A nanobody against a Hyphomicrobiales nucleoside phosphorylase domain

A site built from strands and helices poses a double chemical problem: polar backbone groups need hydrogen-bond partners when buried, while the greasy side chains around them need a complementary shape. This was the problem presented by the target, a nucleoside phosphorylase domain-containing protein from Hyphomicrobiales. Nothing was measured; all structures and outcomes came from computational prediction.

Target sequence: MITHFRPRFIVMAGICAGVEGKVNYGDVILADPTWDYQSGKRVKDKEVTSFSIAPKQISAPNIVTSRVELLRRDASVWSDIKRGWQSAPQHDLRLVVGPLASGSAVLADGQAVQDIKLQHRNLVGIEMEAYGLYDAAAYAPNPQPNAIAFKSVCDFADPDKKDSWQAYASYTSAQTVRVFFERYMHGLTARSQHS

Starting nanobody: QVQLQESGGGLVQAGDSLRLSCAASGRTLGLLTMGWFRQAPGKEREFVAASFVLDEYADSVKGRFTISRNNAKNTVYLQMNSLKPEDTAVYYCVAMSFYIIGINLDPSLFNYWGQGTQVTVSS

Backbone model:
Amino acid sequence: MITHFRPRFIVMAGICAGVEGKVNYGDVILADPTWDYQSGKRVKDKEVTSFSIAPKQISAPNIVTSRVELLRRDASVWSDIKRGWQSAPQHDLRLVVGPLASGSAVLADGQAVQDIKLQHRNLVGIEMEAYGLYDAAAYAPNPQPNAIAFKSVCDFADPDKKDSWQAYASYTSAQTVRVFFERYMHGLTARSQHS
Amino acid sequence: QVQLQESGGGLVQAGDSLRLSCAASGRTLGLLTMGWFRQAPGKEREFVAASFVLDEYADSVKGRFTISRNNAKNTVYLQMNSLKPEDTAVYYCVAMSFYIIGINLDPSLFNYWGQGTQVTVSS
């Protein structure tokens, strides 16, 4: 018998393609907002300018973003995570909170990335799952879970760049989930049991 | 697509140990939650254990079973000690692309299922 309302979490840790110039290999993205880049309608008409219906966007929960901002500003977190990986990239590891597009296709085409940038000029990454997670949480029965998607940059979806940092990106996103729960788990989960 | 292949089942006596393995293959875009469900004859599928960043266990196996993983090989292991006849079941490897806190793990949450491996514990 459940006698207390309790906030719950649904957490995703994974990899994504980054937007070159905004993020670098291994950088961790908290999805905020996320949208399905395939749900928009795009019509080509050479005589009439077409429009896309703006896709539904879902933001990360405020309880999550406020804690993530504390992590982002703690430089020791990112230097410690980077130091834990043999042969990490030379650039500093960082966390970015920003727009992340989701879709059903694996992208290997740099033109597809440019097309998705038209949907949100501040796009920082593209992957397949964050919108589905946030959408499922938004329509769940009460008490609704807090959805969290941490996605780390493994490539830039560029056919001319074959390098992939999948192992490092998988590591950085998983370590970010670990640090987030180690620092904030009691405050997020224990409080829900008493509210 | 992710495909799961279990191994390590068999027939043992009560008190014995077994180690199950499950290798995930195929394209994956992130860290999977991997785990085990079991189904005894005539019963519903029952949660056993799952691993993501954190490990979870069913109450009936806590202290006897240990889940572990090798992320480089996309492989999860279930070390089953002090086996009882009640542990007799088909053990299914499972995976999903997210982790859930605050509710019991239901079979419908898992996108990927292995074919199952039989564990039989004789008295």

Numbering is sequential along each chain, with no antibody scheme. At the start, binder Tyr99 and Ile101 in CDR3 made backbone hydrogen bonds with target Val11 and Phe9, and binder Leu29 and Leu31 in CDR1 did likewise with target Ile15 and Ala13. In CDR2, Phe52 and Val53 added side-chain contacts. Each step was made on the best design so far, called the template.

1. With F52L/L54I, the binder was predicted to hold the target less firmly. Binder Phe52 had rested against target Ala13, whereas leucine found no steady partner, and position 54 had none before or after. The pose shifted: binder Tyr99 gained contact with target Val11 and Val177, but CDR1 lost its hydrogen bond to Ala13 and its contact with target Met128. The ring may have helped seat the binder.

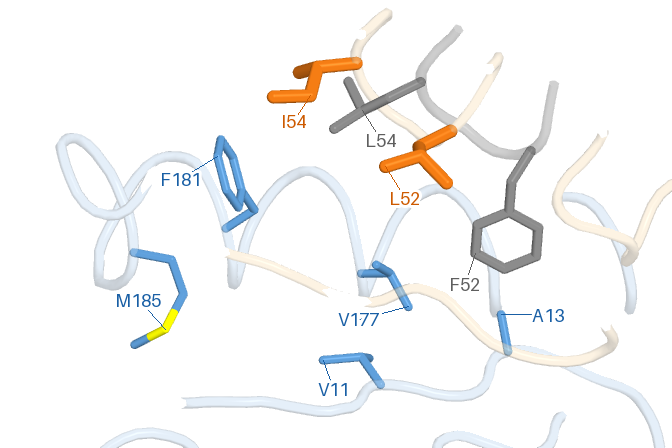
F52L/L54I near target Ala13, Val177 and Phe181, with old side chains gray, new ones orange and target residues blue. Dashes in these pictures mark polar contacts in a single prediction; some don't hold up in repeat predictions, and the text doesn't count them.

2. In terms of predicted binding, F52R/I101F was a long way backward from the template. Binder Phe52 had covered target Ala13, and Ile101 had lain against target Phe9 and Phe181. The variant could not be placed reliably, so I could only suspect that the new charge, the added bulk or both suited these nonpolar surfaces poorly.

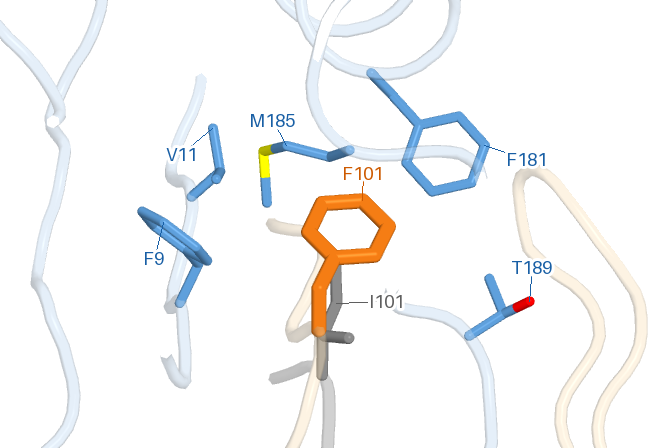
I101F among target Phe9, Val11, Phe181 and Met185.

3. Under F98G/Y99F, the computed affinity moved sharply downward. No dependable pose emerged. Phenylalanine removed only the hydroxyl of binder Tyr99, whereas glycine deleted the Phe98 side chain that had covered target Ile10. That loss, with glycine's flexibility, seemed the likelier cause, though neither replacement was tested alone.

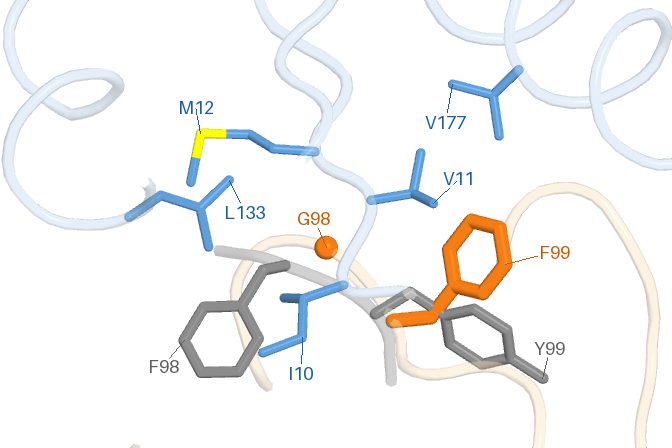
F98G/Y99F beside target Ile10, Val11, Met12 and Leu133.

4. The way I saw it, F98S/Y99I was a heavy loss for predicted binding. Small, polar serine was probably a poor substitute for the ring against target Ile10. Isoleucine could in principle keep the backbone bond to target Val11, but the model was too uncertain to tell.

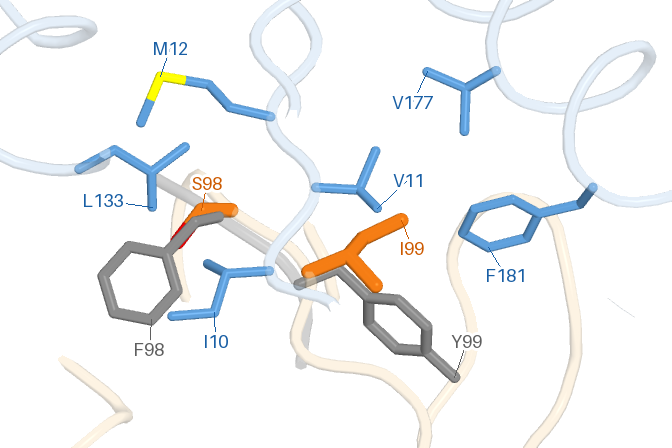
F98S/Y99I with target Ile10, Val11, Leu133 and Phe181.

5. The short version for Y99R/G102T: much worse binding was predicted. Binder Tyr99 had paired with target Val11, and Gly102 had grazed target Arg8. Arginine brought charge to a hydrophobic stretch of strand, and threonine restricted a backbone that glycine had left free. Without a trustworthy pose, either explanation remained possible.

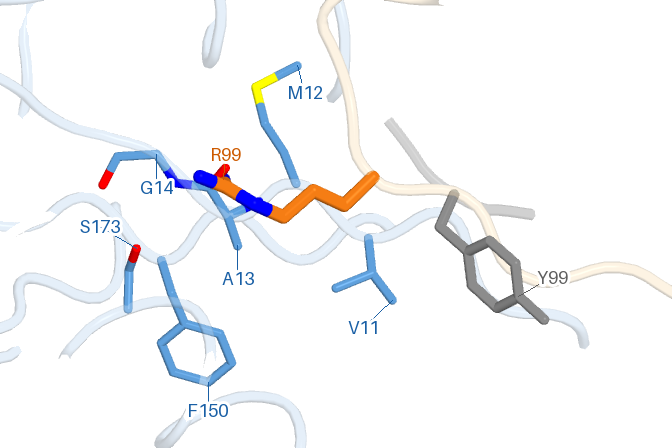
Y99R laid onto the earlier design's pose, near target Val11, Met12 and Ala13.

6. When binding was modelled for Y99P/G102T, the result was a large loss relative to the template. The binder again found no convincing placement. Proline lacks an amide hydrogen and pairs poorly in strands, which plausibly compromised the bond to target Val11, but the recurring G102T was also suspect.

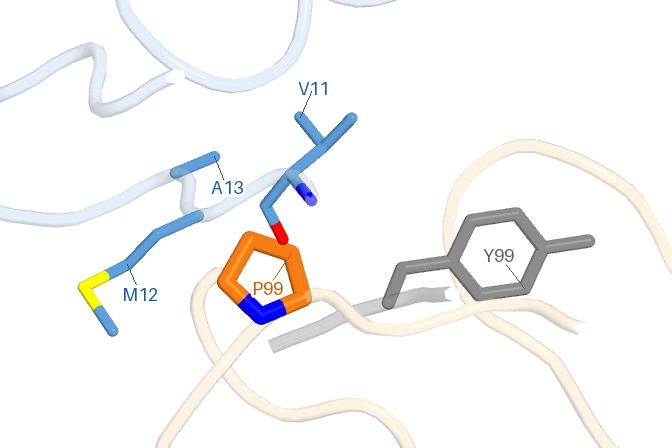
Y99P laid onto the earlier design's pose, beside target Val11, Met12 and Ala13.

7. With L31Q/F98L, the binder was expected to hold the target far less firmly. Binder Leu98 kept target Ile10 and also reached Met12 and Leu133. However, binder Gln31 lost the backbone bond to target Ala13, and Ile101 lost its side-chain contact with target Phe9. This pattern pointed toward the polar glutamine without clearing the leucine.

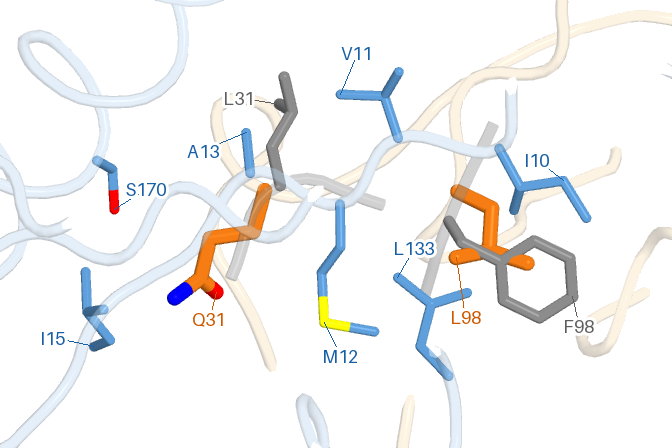
L31Q/F98L with target Ile10, Met12, Ala13 and Leu133.

8. In terms of computed binding, V53I/I100L was neither a gain nor a loss, and the template stayed. In a shifted pose, binder Ile53 kept target Val177 and Arg178 and added Phe181, while Leu100 settled against target Ile10, which Ile100 had only brushed. The extra contact brought no evident benefit.

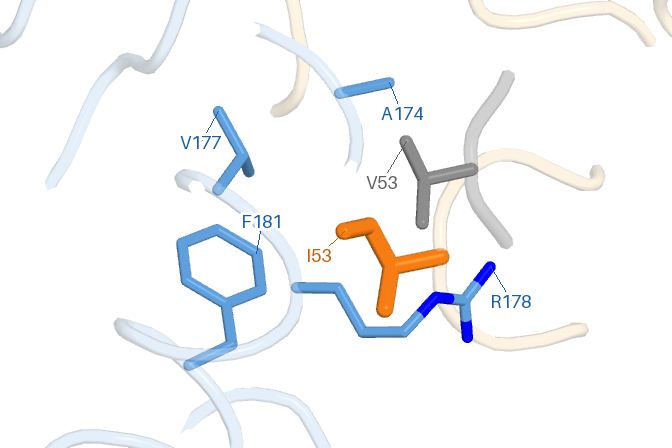
V53I beside target Ala174, Val177, Arg178 and Phe181.

9. Under S97Y/G102T, the predicted affinity fell steeply. Binder Ser97 had sat lightly against target Met12 and Glu129, and no reliable pose showed where tyrosine would go. Every variant carrying G102T had now lost its placement, which suggested that the binder's loop needed glycine beside target Arg8.

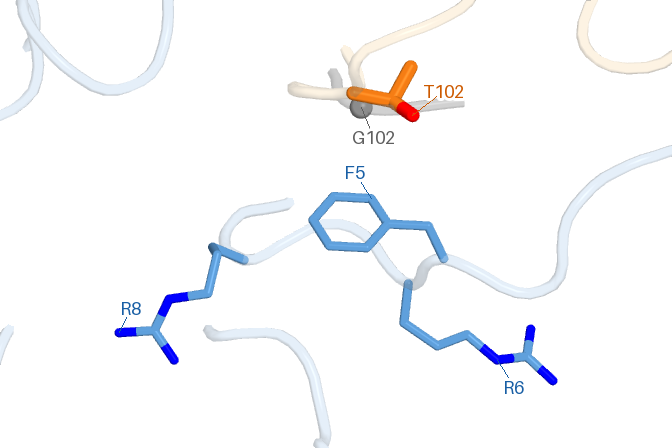
G102T near target Phe5, Arg6 and Arg8.

10. As I read it, Y99M/I103F was a gain for predicted binding, and it became the template. Binder Met99 kept the backbone bond to target Val11 and reached Phe181 on a helix, while Phe103 kept target Arg8 and added Ile10. The pose shifted, costing binder Leu29 its bond to target Ile15. Better nonpolar coverage by the flexible methionine, the broad ring or both apparently outweighed that loss.

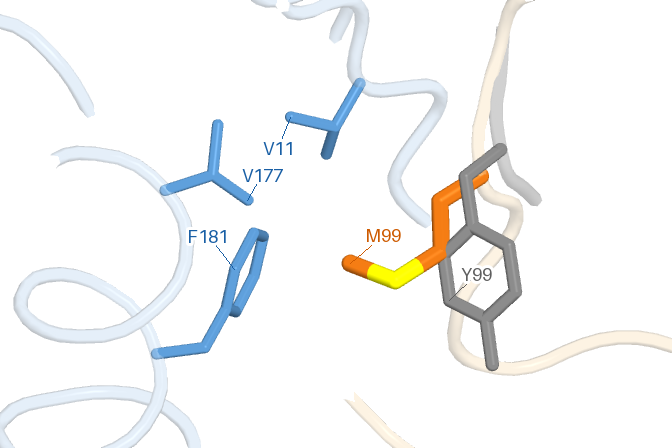
Y99M with target Val11, Val177 and Phe181.

11. The short version for I101E/F103D: far weaker binding was expected. Binder Asp103 gave up the ring's contacts with target Arg8 and Ile10, and the pose moved. Binder Glu101 kept the backbone bond to target Phe9 but lay among Phe9, Phe181 and Met185, where a carboxylate would probably shed water without compensation.

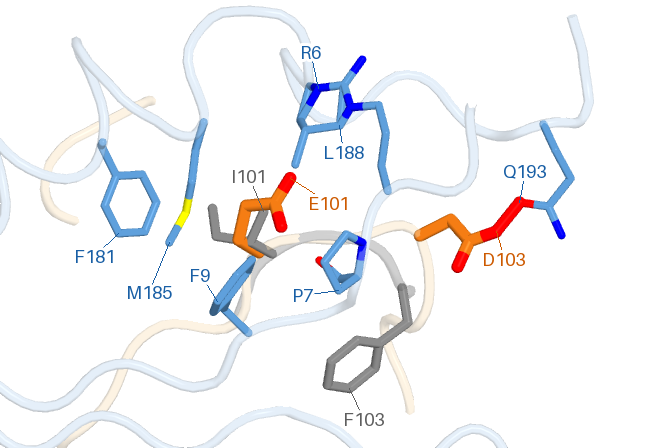
I101E/F103D near target Pro7, Phe9, Phe181 and Met185.

12. Modelled binding for F98S/I100R showed a large loss relative to the template. Binder Phe98 had pressed against target Ile10 and Leu133, a patch that serine only skimmed. Binder Arg100 made closer contact with target Ile10 than isoleucine had, but presumably could not repay the lost hydrophobic cover, and its charge may have added a cost.

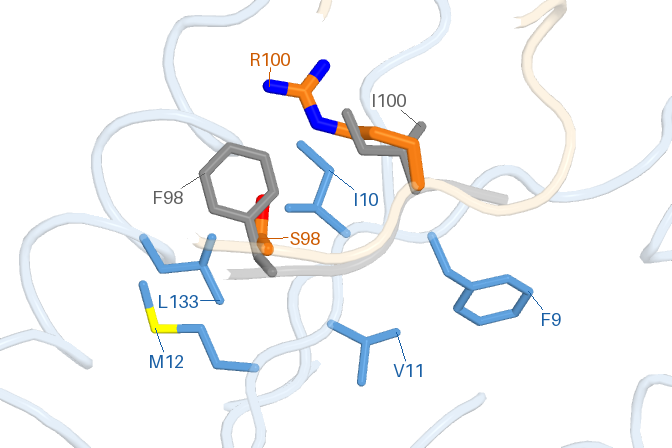
F98S/I100R beside target Phe9, Ile10, Met12 and Leu133.

13. With L31I/F103Y, the binder was predicted to hold the target about as firmly, so the template stood. Binder Ile31 gained a backbone bond to target Ala13 but let go of Gly14. Binder Tyr103 kept target Arg8, exchanged Ile10 for Pro145 and hydrogen-bonded through its backbone to target Arg191. Binder Leu29 picked up target Glu129, while Met99 lost target Phe181. These trades seemed to cancel.

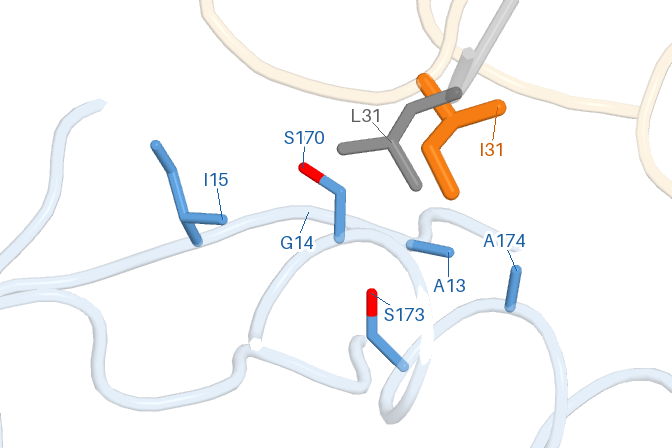
L31I among target Ala13, Gly14, Ser170 and Ala174.

14. In terms of predicted binding, G30I/F98V was an improvement, and it was carried forward. Binder Gly30 had made no steady contact, whereas isoleucine leaned on target Ser170 and Tyr171. Binder Val98, a branched residue suited to strands, kept target Ile10 and traded Leu133 for Met12. In CDR2, Phe52 reached target Val177, Val53 reached target Phe181, and Glu56 formed a salt bridge with target Arg191. Either replacement could have driven the gain.

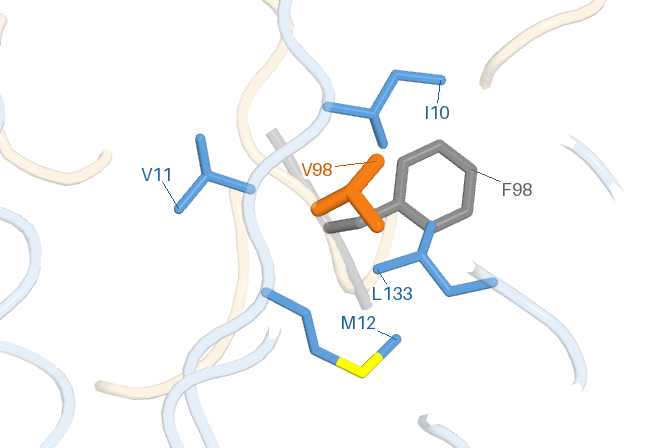
F98V with target Ile10, Val11, Met12 and Leu133.

15. Under Y57A/G102F, the modelled affinity dropped a long way. Binder position 57 had no steady target contact in either form. Binder Phe102 lay against target Arg8, which glycine had only grazed, while Ile101 lost target Leu188. These modest changes hardly explained the drop; backbone strain at 102 or a structural role for Tyr57 might have contributed.

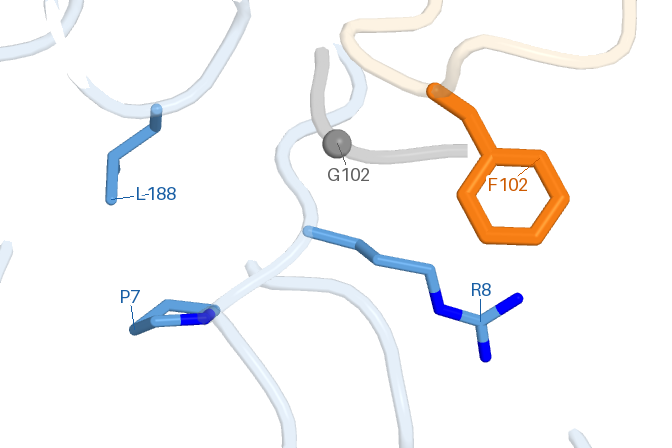
G102F near target Pro7, Arg8 and Leu188.

16. To my eye, I30V/S97A was a non-event for predicted binding, and it was not kept. Binder Val30 held target Ser170 but lost Tyr171, and Ala97 stayed in faint contact with target Val11 and Met12 while leaving Glu129. Neither the reach to Tyr171 nor the serine hydroxyl appeared to matter much.

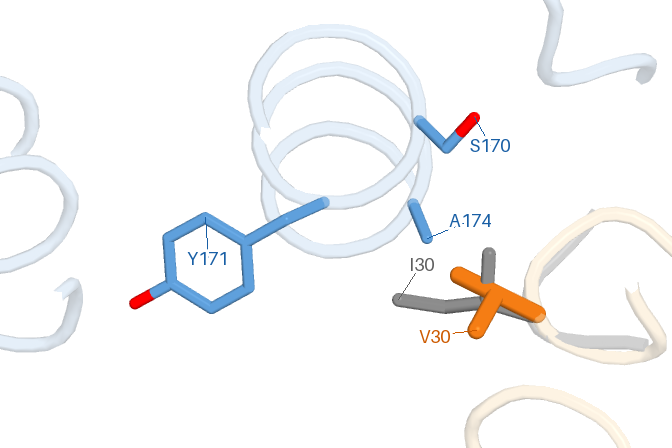
I30V beside target Ser170, Tyr171 and Ala174.

17. The short version for S97R/I100V: better binding was predicted, and it became the template. Where serine had scarcely engaged, binder Arg97 lay along target Met12, hydrogen-bonded to the Ala13 backbone and formed a salt bridge with Glu129, despite the like charge of target Lys151 nearby. Binder Val100 eased away from target Ile10, Val53 traded target Phe181 for Ala174, Ile30 lost target Tyr171, and Glu56 lost its salt bridge. Arginine looked the likelier source of the gain, although it was not isolated.

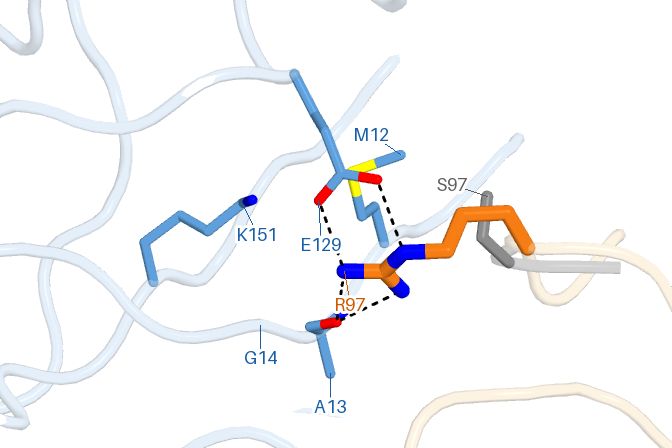
S97R among target Met12, Ala13, Glu129 and Lys151.

The best design came from step 17 and carried G30I/S97R/F98V/Y99M/I100V/I103F. It was predicted to bind far better than the start, with a confidently modelled interface.

Final sequence: QVQLQESGGGLVQAGDSLRLSCAASGRTLILLTMGWFRQAPGKEREFVAASFVLDEYADSVKGRFTISRNNAKNTVYLQMNSLKPEDTAVYYCVAMRVMVIGFNLDPSLFNYWGQGTQVTVSS

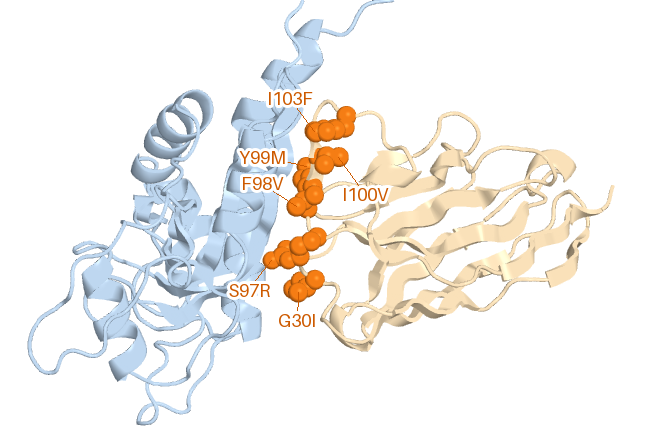
The whole final complex, with the target pale blue, the binder pale orange and side chains that differ from the start as orange spheres.

The predictions favored a binder whose CDR3 paired with the target's strand, through backbone bonds from positions 99 and 101 to target Val11 and Phe9. Around that pairing they favored hydrophobic side chains: Val98 against target Ile10 and Met12, Met99 against target Phe181, Ile101 among target Phe9, Phe181 and Met185, and phenylalanine or tyrosine at 103 against target Arg8. Charge appeared useful where it had a partner, as Arg97 did in target Glu129. Beyond CDR3, the preferred binder had isoleucine or valine at 30 by target Ser170, leucine or isoleucine at 31 and phenylalanine at 52 by target Ala13, and valine or isoleucine at 53 against the helix. Binder position 100 tolerated isoleucine, leucine or valine.

The predictions disfavored variants that replaced binder Gly102 or Phe52, put glycine or serine at 98 or glutamine at 31, or brought charge to 99, 100, 101 or 103. Since replacements always came in pairs, each of these preferences remained an inference.